The binder covers a patch of strands and adjoining loops on the PqqA binding protein from Gammaproteobacteria, where hydrophobic side chains lie among charged and polar ones. Every structure and binding effect described here is a computed prediction, with no measurement behind it.

The target's sequence: MNDLLTHELGLNTLLVDAQRVPAFNPMFRLQWEKAQDSYVLLYPEGMIKLNPSAGEILARVDGRQSEADITDALQQAFPEAGSLAGDVHEFMEVACEQNWIRFI

The starting design, an 84-residue helical minibinder: MSLEEELERYVKLWKKGKQEENMYKKYSPEFVLEFIESQVEALKVIYEKAKLLKEKKRKEIEKGIKERLKRLEKLLKKLIEANQ

Backbone model:
Amino acid sequence: MNDLLTHELGLNTLLVDAQRVPAFNPMFRLQWEKAQDSYVLLYPEGMIKLNPSAGEILARVDGRQSEADITDALQQAFPEAGSLAGDVHEFMEVACEQNWIRFI
Amino acid sequence: MSLEEELERYVKLWKKGKQEENMYKKYSPEFVLEFIESQVEALKVIYEKAKLLKEKKRKEIEKGIKERLKRLEKLLKKLIEANQ
Repeated sequence: MNDLLTHELGLNTLLVDAQRVPAFNPMFRLQWEKAQDSYVLLYPEGMIKLNPSAGEILARVDGRQSEADITDALQQAFPEAGSLAGDVHEFMEVACEQNWIRFI
Repeated sequence: MSLEEELERYVKLWKKGKQEENMYKKYSPEFVLEFIESQVEALKVIYEKAKLLKEKKRKEIEKGIKERLKRLEKLLKKLIEANQ
């Protein structure tokens, strides 16, 4: 398979992945902690303080918005950040690997 | 990971962790209450899952749940005392 065809297949995979809808796995809950000025992920074994970007992405995970919808919302909320699609995609992969979320 | 292994992991990690014992000093009362609520909801789910285990293992998990609830109750009491 030549490099151009491989590139085209990669782009199609990204576009399909962006339509997936993330949702928190059961027993995981995102909570804002005002004293720490941060989002905290609550899970059965305890809690994890999140960096700001992780918190903002997860704050938009509701089992209804697609990855693309969340990316659009973040770009509107943080217009100076530029394109976020790659960053959001990479974060979703990590969050899924950590079992924080699943795709519906 | 099997259901049995999953539930045993929760109990093991609960016994290991002490971070929540003093969280009432670091976190807002509102957040500590939300943490307690989230933990109680998780315990309800784990309790229901434990019903699928053989009796001996189920009772071990239920004992861990009871111990976790006592620690959450102590946390709530400390929160109330600190904020009267």

The target's strands present V40, L42 and M47 alongside R29, Q31 and E33, and its loops add M27, Q36 and the stretch from Y43 to G46. Each round modifies the running best, initially the starting design, and is compared with it.

Round 1 changes F to Y at position 35, in the binder's third helix, where the ring rests on target G46. The variant ranks worse and has no reliable pose. Perhaps the added hydroxyl is hard to accommodate so near the target's backbone.

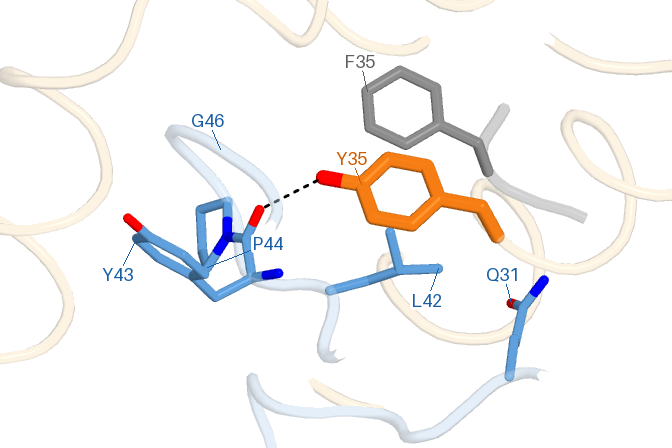
F to Y at position 35, old side chain gray and new orange, with target L42, Y43, P44 and G46 in blue. Here and below, any dashes link polar atoms that lie close in one sampled model; only those that persist from model to model count as bonds in the text.

Round 2 pairs Q to I at position 19 with F to W at position 31. The second-helix glutamine grazes target E45, G46 and M47, while the third-helix phenylalanine lies across target Q31, E33, V40, L42 and M47. The pair is computed to be unfavorable. Its placement is uncertain, and although tryptophan may be too bulky, either substitution could be responsible.

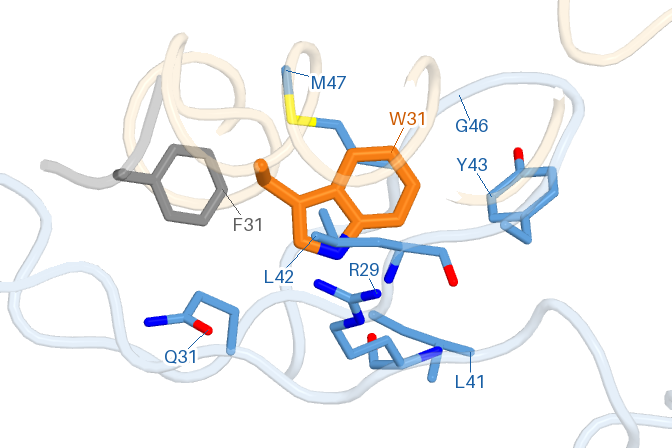
F to W at position 31, overlaid on the earlier pose, near target Q31, L42 and M47.

Round 3 tries Y to F at position 27, a binder loop residue touching target E33, Q36 and M47. The ranking is essentially unchanged. Phenylalanine keeps those contacts, suggesting that the hydroxyl adds little, and the running best retains tyrosine.

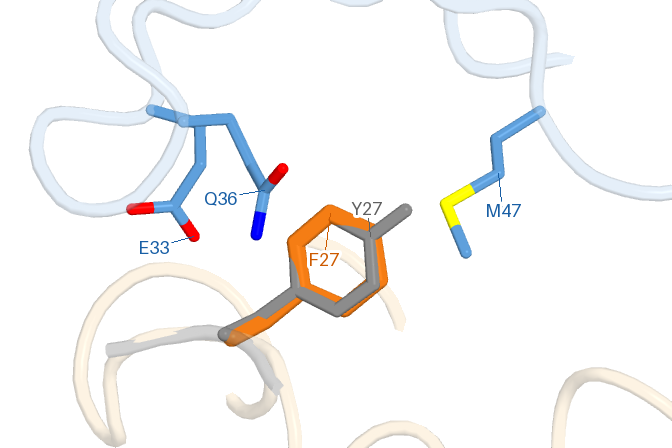
Y to F at position 27, beside target E33, Q36 and M47.

Round 4 makes two third-helix substitutions: F to G at position 35, which meets target G46, and A to L at position 42, which sits against target M27 and P44. Together they are predicted to diminish binding. No dependable pose emerges. Glycine could leave a gap or loosen the helix, and leucine could crowd the target's loops.

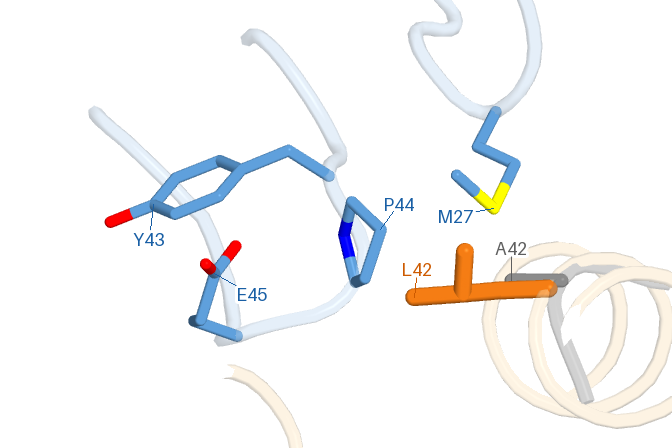
A to L at position 42, superimposed on the earlier pose, with target M27 and P44.

In round 5, Y to K at position 27 replaces the ring lying against target E33, Q36 and M47. This design ranks worse and cannot be placed with confidence. A flexible, positive side chain seems a poor substitute, despite the nearby glutamate.

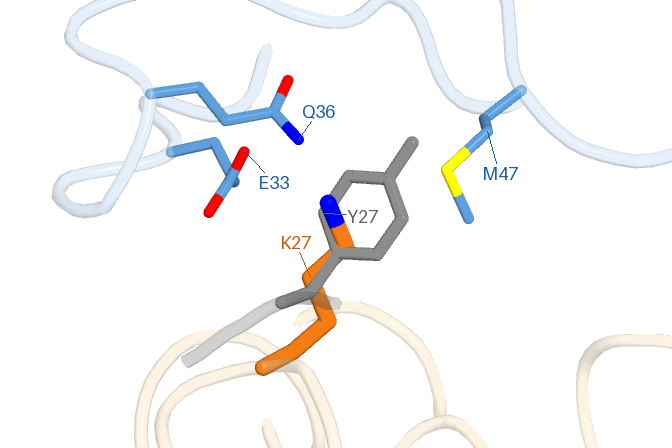
Y to K at position 27, with target E33, Q36 and M47.

Round 6 takes S to N at position 28, a loop residue whose backbone hydrogen-bonds to target E33. The substitution is computed to be unfavorable. Its contacts are unresolved, but asparagine might shift the loop that presents this backbone.

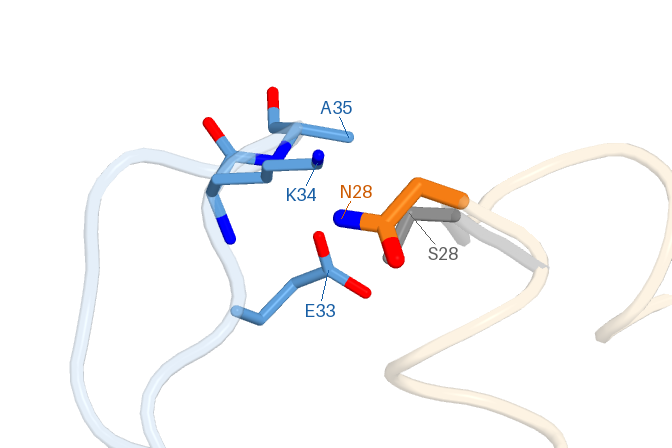
S to N at position 28, set on the earlier pose, near target E33, K34 and A35.

Round 7 changes E to V at position 6, in the first helix, where glutamate only brushes target M27. Valine is predicted to diminish binding. There is no trustworthy pose, and so faint an original contact does not explain the result.

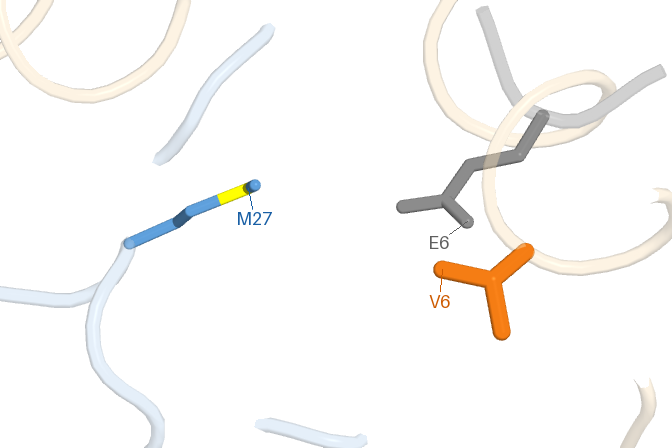
E to V at position 6, near target M27.

Round 8 tests E to D at position 34, a third-helix residue that forms a salt bridge with target R29 and leans on target Q31. The shorter acid ranks worse, with no settled pose. Aspartate may hold its charge in a less suitable spot.

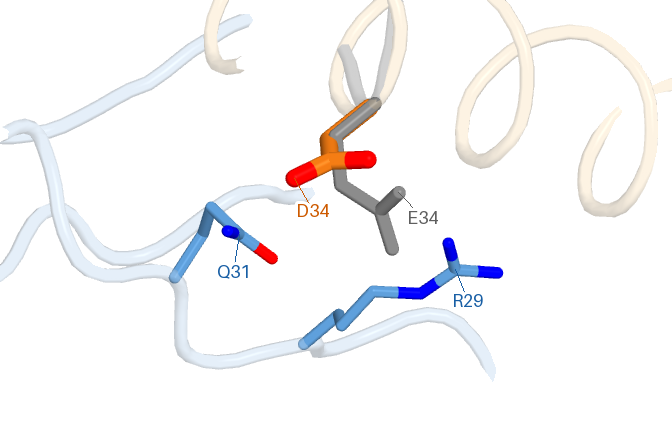
E to D at position 34, overlaid on the earlier pose, with target R29 and Q31.

Round 9 combines F to L at position 31, over the target's strands, with E to G at position 34, the partner of target R29. Predicted binding holds about level, and the pair is not kept. Leucine preserves the ring's contacts except target L42, while glycine only skims target R29, Q31 and L42. The salt bridge seems dispensable in this combination, so its loss alone is unlikely to explain round 8.

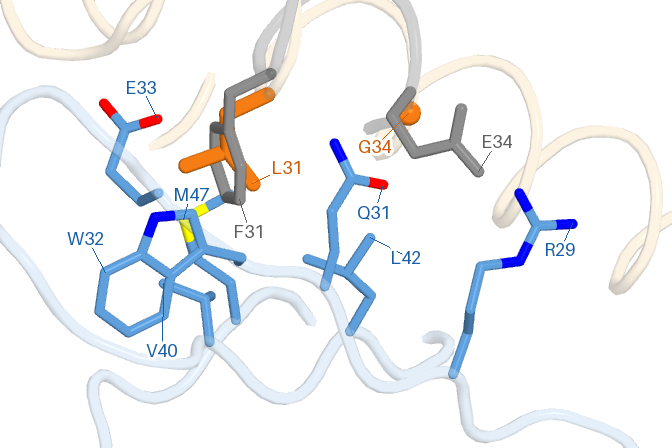
F to L at position 31 and E to G at position 34, facing target R29, Q31, V40, L42 and M47.

Round 10 makes F to I at position 31, replacing the ring that covers target V40, L42 and M47. It ranks about the same and is not carried forward. A smaller hydrophobic residue may suffice, though an uncertain pose leaves that in doubt.

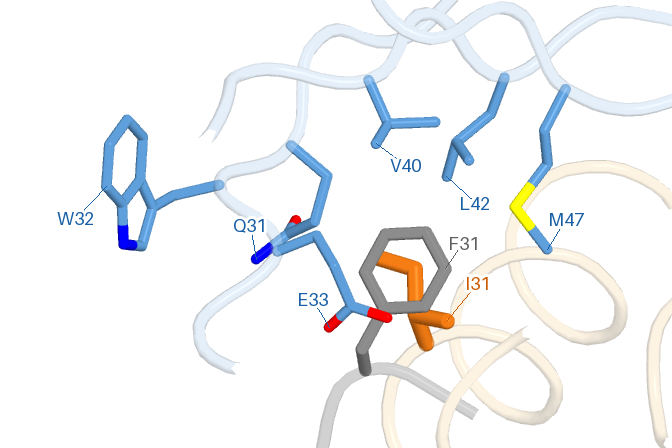
F to I at position 31, with target Q31, E33, V40, L42 and M47.

Round 11 tries Y to W at position 27, the loop's contact with target E33, Q36 and M47. The larger ring is computed to be unfavorable. No clear pose results, but since phenylalanine is tolerated, excess bulk is a plausible cause.

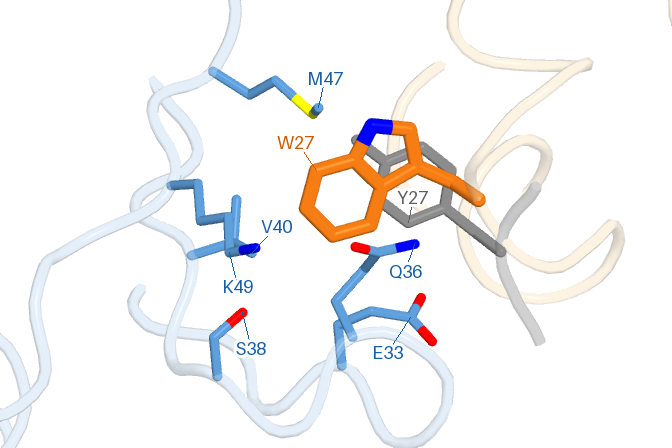
Y to W at position 27, near target E33, Q36, V40 and M47.

Round 12 changes L to V at position 13, where the first helix presses against target E45. The variant ranks far better and becomes the running best. Valine still touches E45, while binder R9 and E34 gain packing against their salt-bridge partners, target E45 and R29 respectively. The shorter side chain may let the helices settle more snugly.

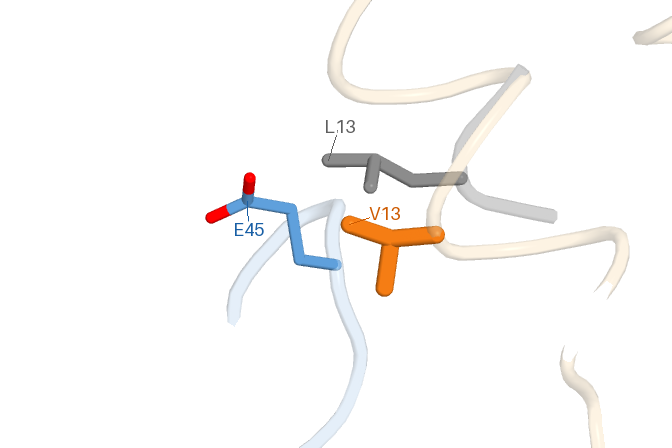
L to V at position 13, against target E45.

Round 13 joins Y to K at position 27, which contacts target E33, Q36 and M47, with R to T at position 68, a fourth-helix residue that scarcely reaches target P44. The combination is predicted to diminish binding sharply, and its pose is unreliable. Round 5 makes lysine a suspect, though threonine may contribute.

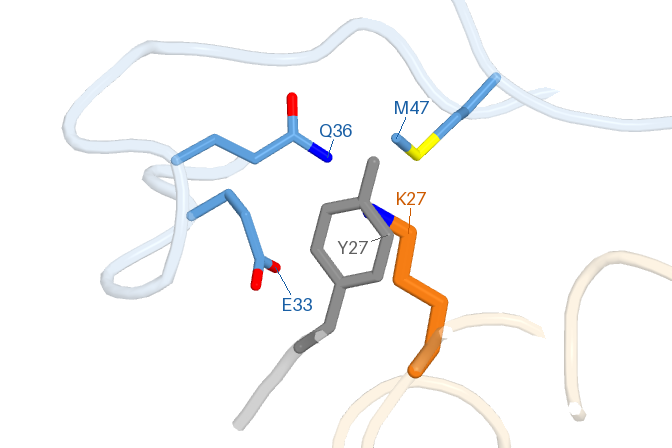
Y to K at position 27, alongside target E33, Q36 and M47.

Round 14 couples F to L at position 31, on the target's hydrophobic strand residues, with F to S at position 35, whose ring now touches target M47 as well as G46. The design ranks far worse and lacks a convincing pose. Leucine is tolerated in round 9, which points toward the serine, although the background differs.

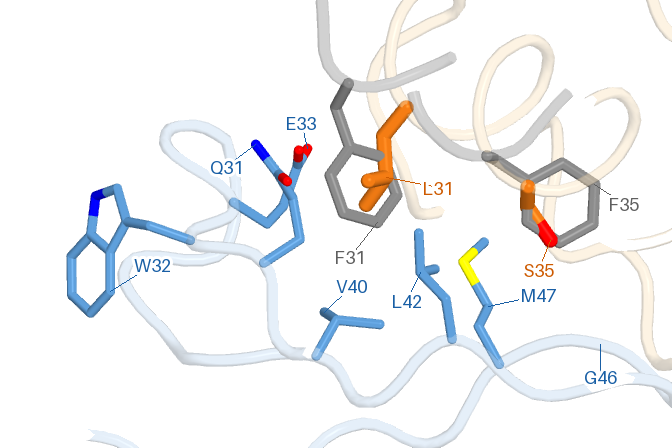
F to L at position 31 and F to S at position 35, with target V40, L42, G46 and M47.

Round 15 brings K to T at position 26 and Q to Y at position 39. The second-helix lysine hydrogen-bonds through its backbone to target Q36, and the third-helix glutamine bonds to the backbone of target Y43. The pair is computed to be strongly unfavorable. With no firm pose, either a disturbed helix end or a ring displacing the glutamine's bond could be the cause.

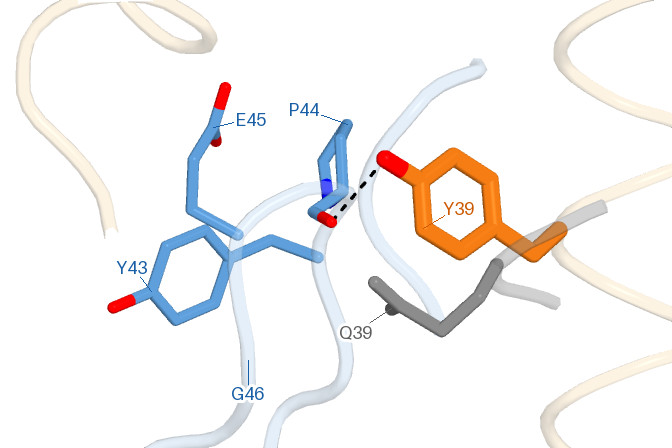
Q to Y at position 39, beside target Y43, P44, E45 and G46.

Round 16 makes two loop substitutions: G to N at position 17, which has no consistent target contact, and Y to N at position 27, against target E33, Q36 and M47. The pair is predicted to boost binding, and both enter the running best. Binder N27 touches and hydrogen-bonds to target E33, while N17 grazes target E45. Binder R9 loses its packing on target E45, and K26 its bond to target Q36. The new hydrogen bond may outweigh those losses, but neither substitution is tested alone.

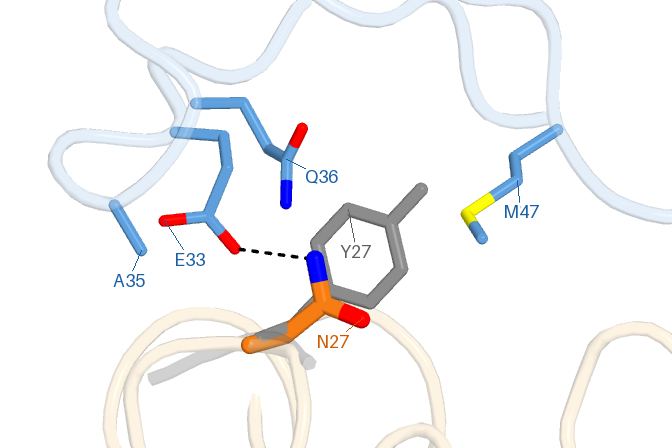
Y to N at position 27, with target E33, A35, Q36 and M47.

Round 17 tests W to Y at position 14, where the first-helix tryptophan hydrogen-bonds to the backbone of target P44 and lies against target E45. Tyrosine ranks far worse. Its placement is unclear, but it probably cannot reproduce the indole's shape and bonding geometry.

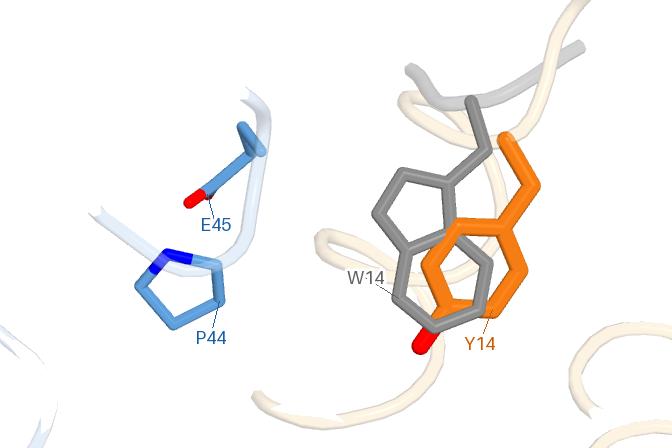
W to Y at position 14, superimposed on the earlier pose, with target P44 and E45.

Round 18 changes S to F at position 38, a third-helix residue touching target L42. The substitution is computed to be favorable and joins the running best. The ring keeps that contact and reaches target M27, F28, R29 and Y43, likely burying surface that serine leaves uncovered.

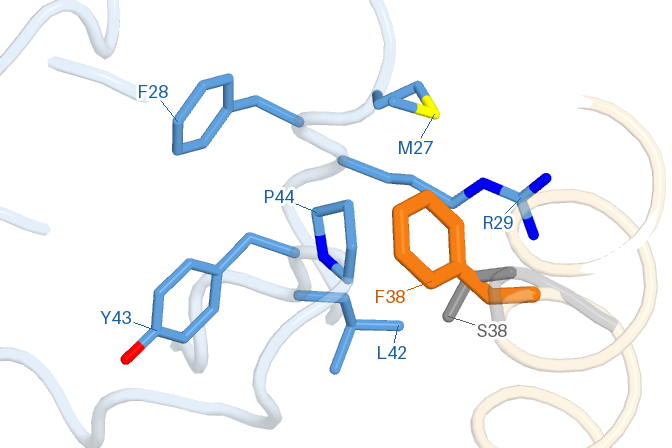
S to F at position 38, among target M27, F28, R29, L42 and Y43.

Round 19 tries W to M at position 14, replacing the indole that bonds to target P44 and rests on target E45. It is predicted to diminish binding greatly. Methionine touches P44 but loses the hydrogen bond and the E45 packing. Binder N17 gains a bond to the backbone of target E45, while binder E34 loses its salt bridge with target R29. As with tyrosine, the likely deficit is a broad ring carrying a well-placed donor.

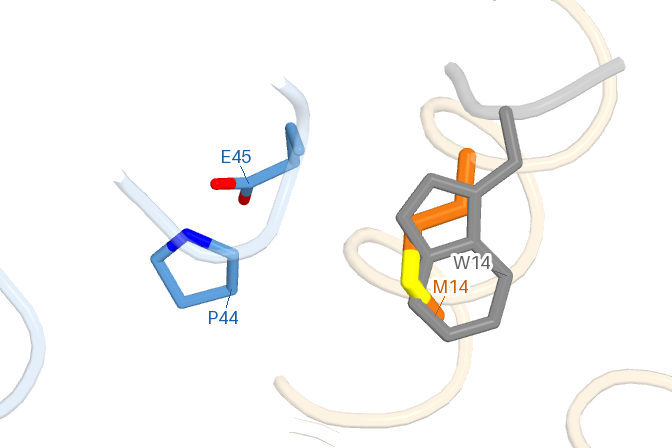
W to M at position 14, beside target P44 and E45.

The overall best is the round 18 design, which ranks far better than the start and has a confidently predicted interface. It carries L to V at position 13, G to N at position 17, Y to N at position 27 and S to F at position 38.

Its sequence: MSLEEELERYVKVWKKNKQEENMYKKNSPEFVLEFIEFQVEALKVIYEKAKLLKEKKRKEIEKGIKERLKRLEKLLKKLIEANQ

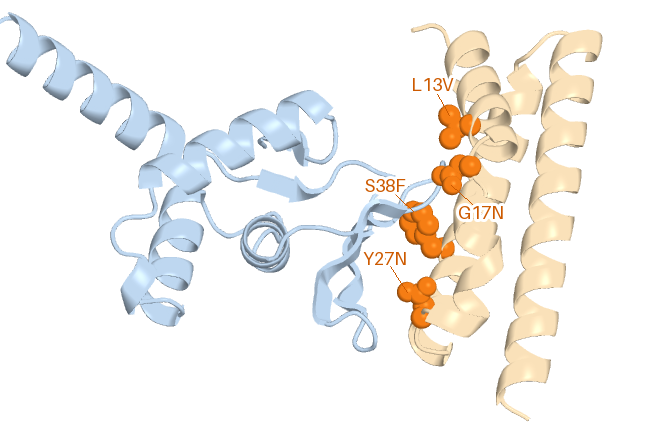
The final complex, target pale blue and binder pale orange, with side chains that differ from the start as orange spheres.

The predictions favor a binder that covers the target's hydrophobic residues with its third helix, using phenylalanines at binder positions 31, 35 and 38. Position 31 appears to accept leucine or isoleucine, whereas every design that replaces F35 ranks worse. At the target's P44 and E45 loop, they favor tryptophan at binder position 14 and a compact valine at 13, with binder R9 supplying a complementary charge.

Around this core, the favored design places polar partners. Binder N27, adopted together with N17, joins S28 in bonding to target E33. Binder Q19 and Q39 bond to the backbones of target M47 and Y43, and binder E34 and E37 pair with target R29. On the binder, the predictions argue against lysine or tryptophan at 27, asparagine at 28, aspartate at 34, valine at 6 and, especially, giving up the tryptophan at 14.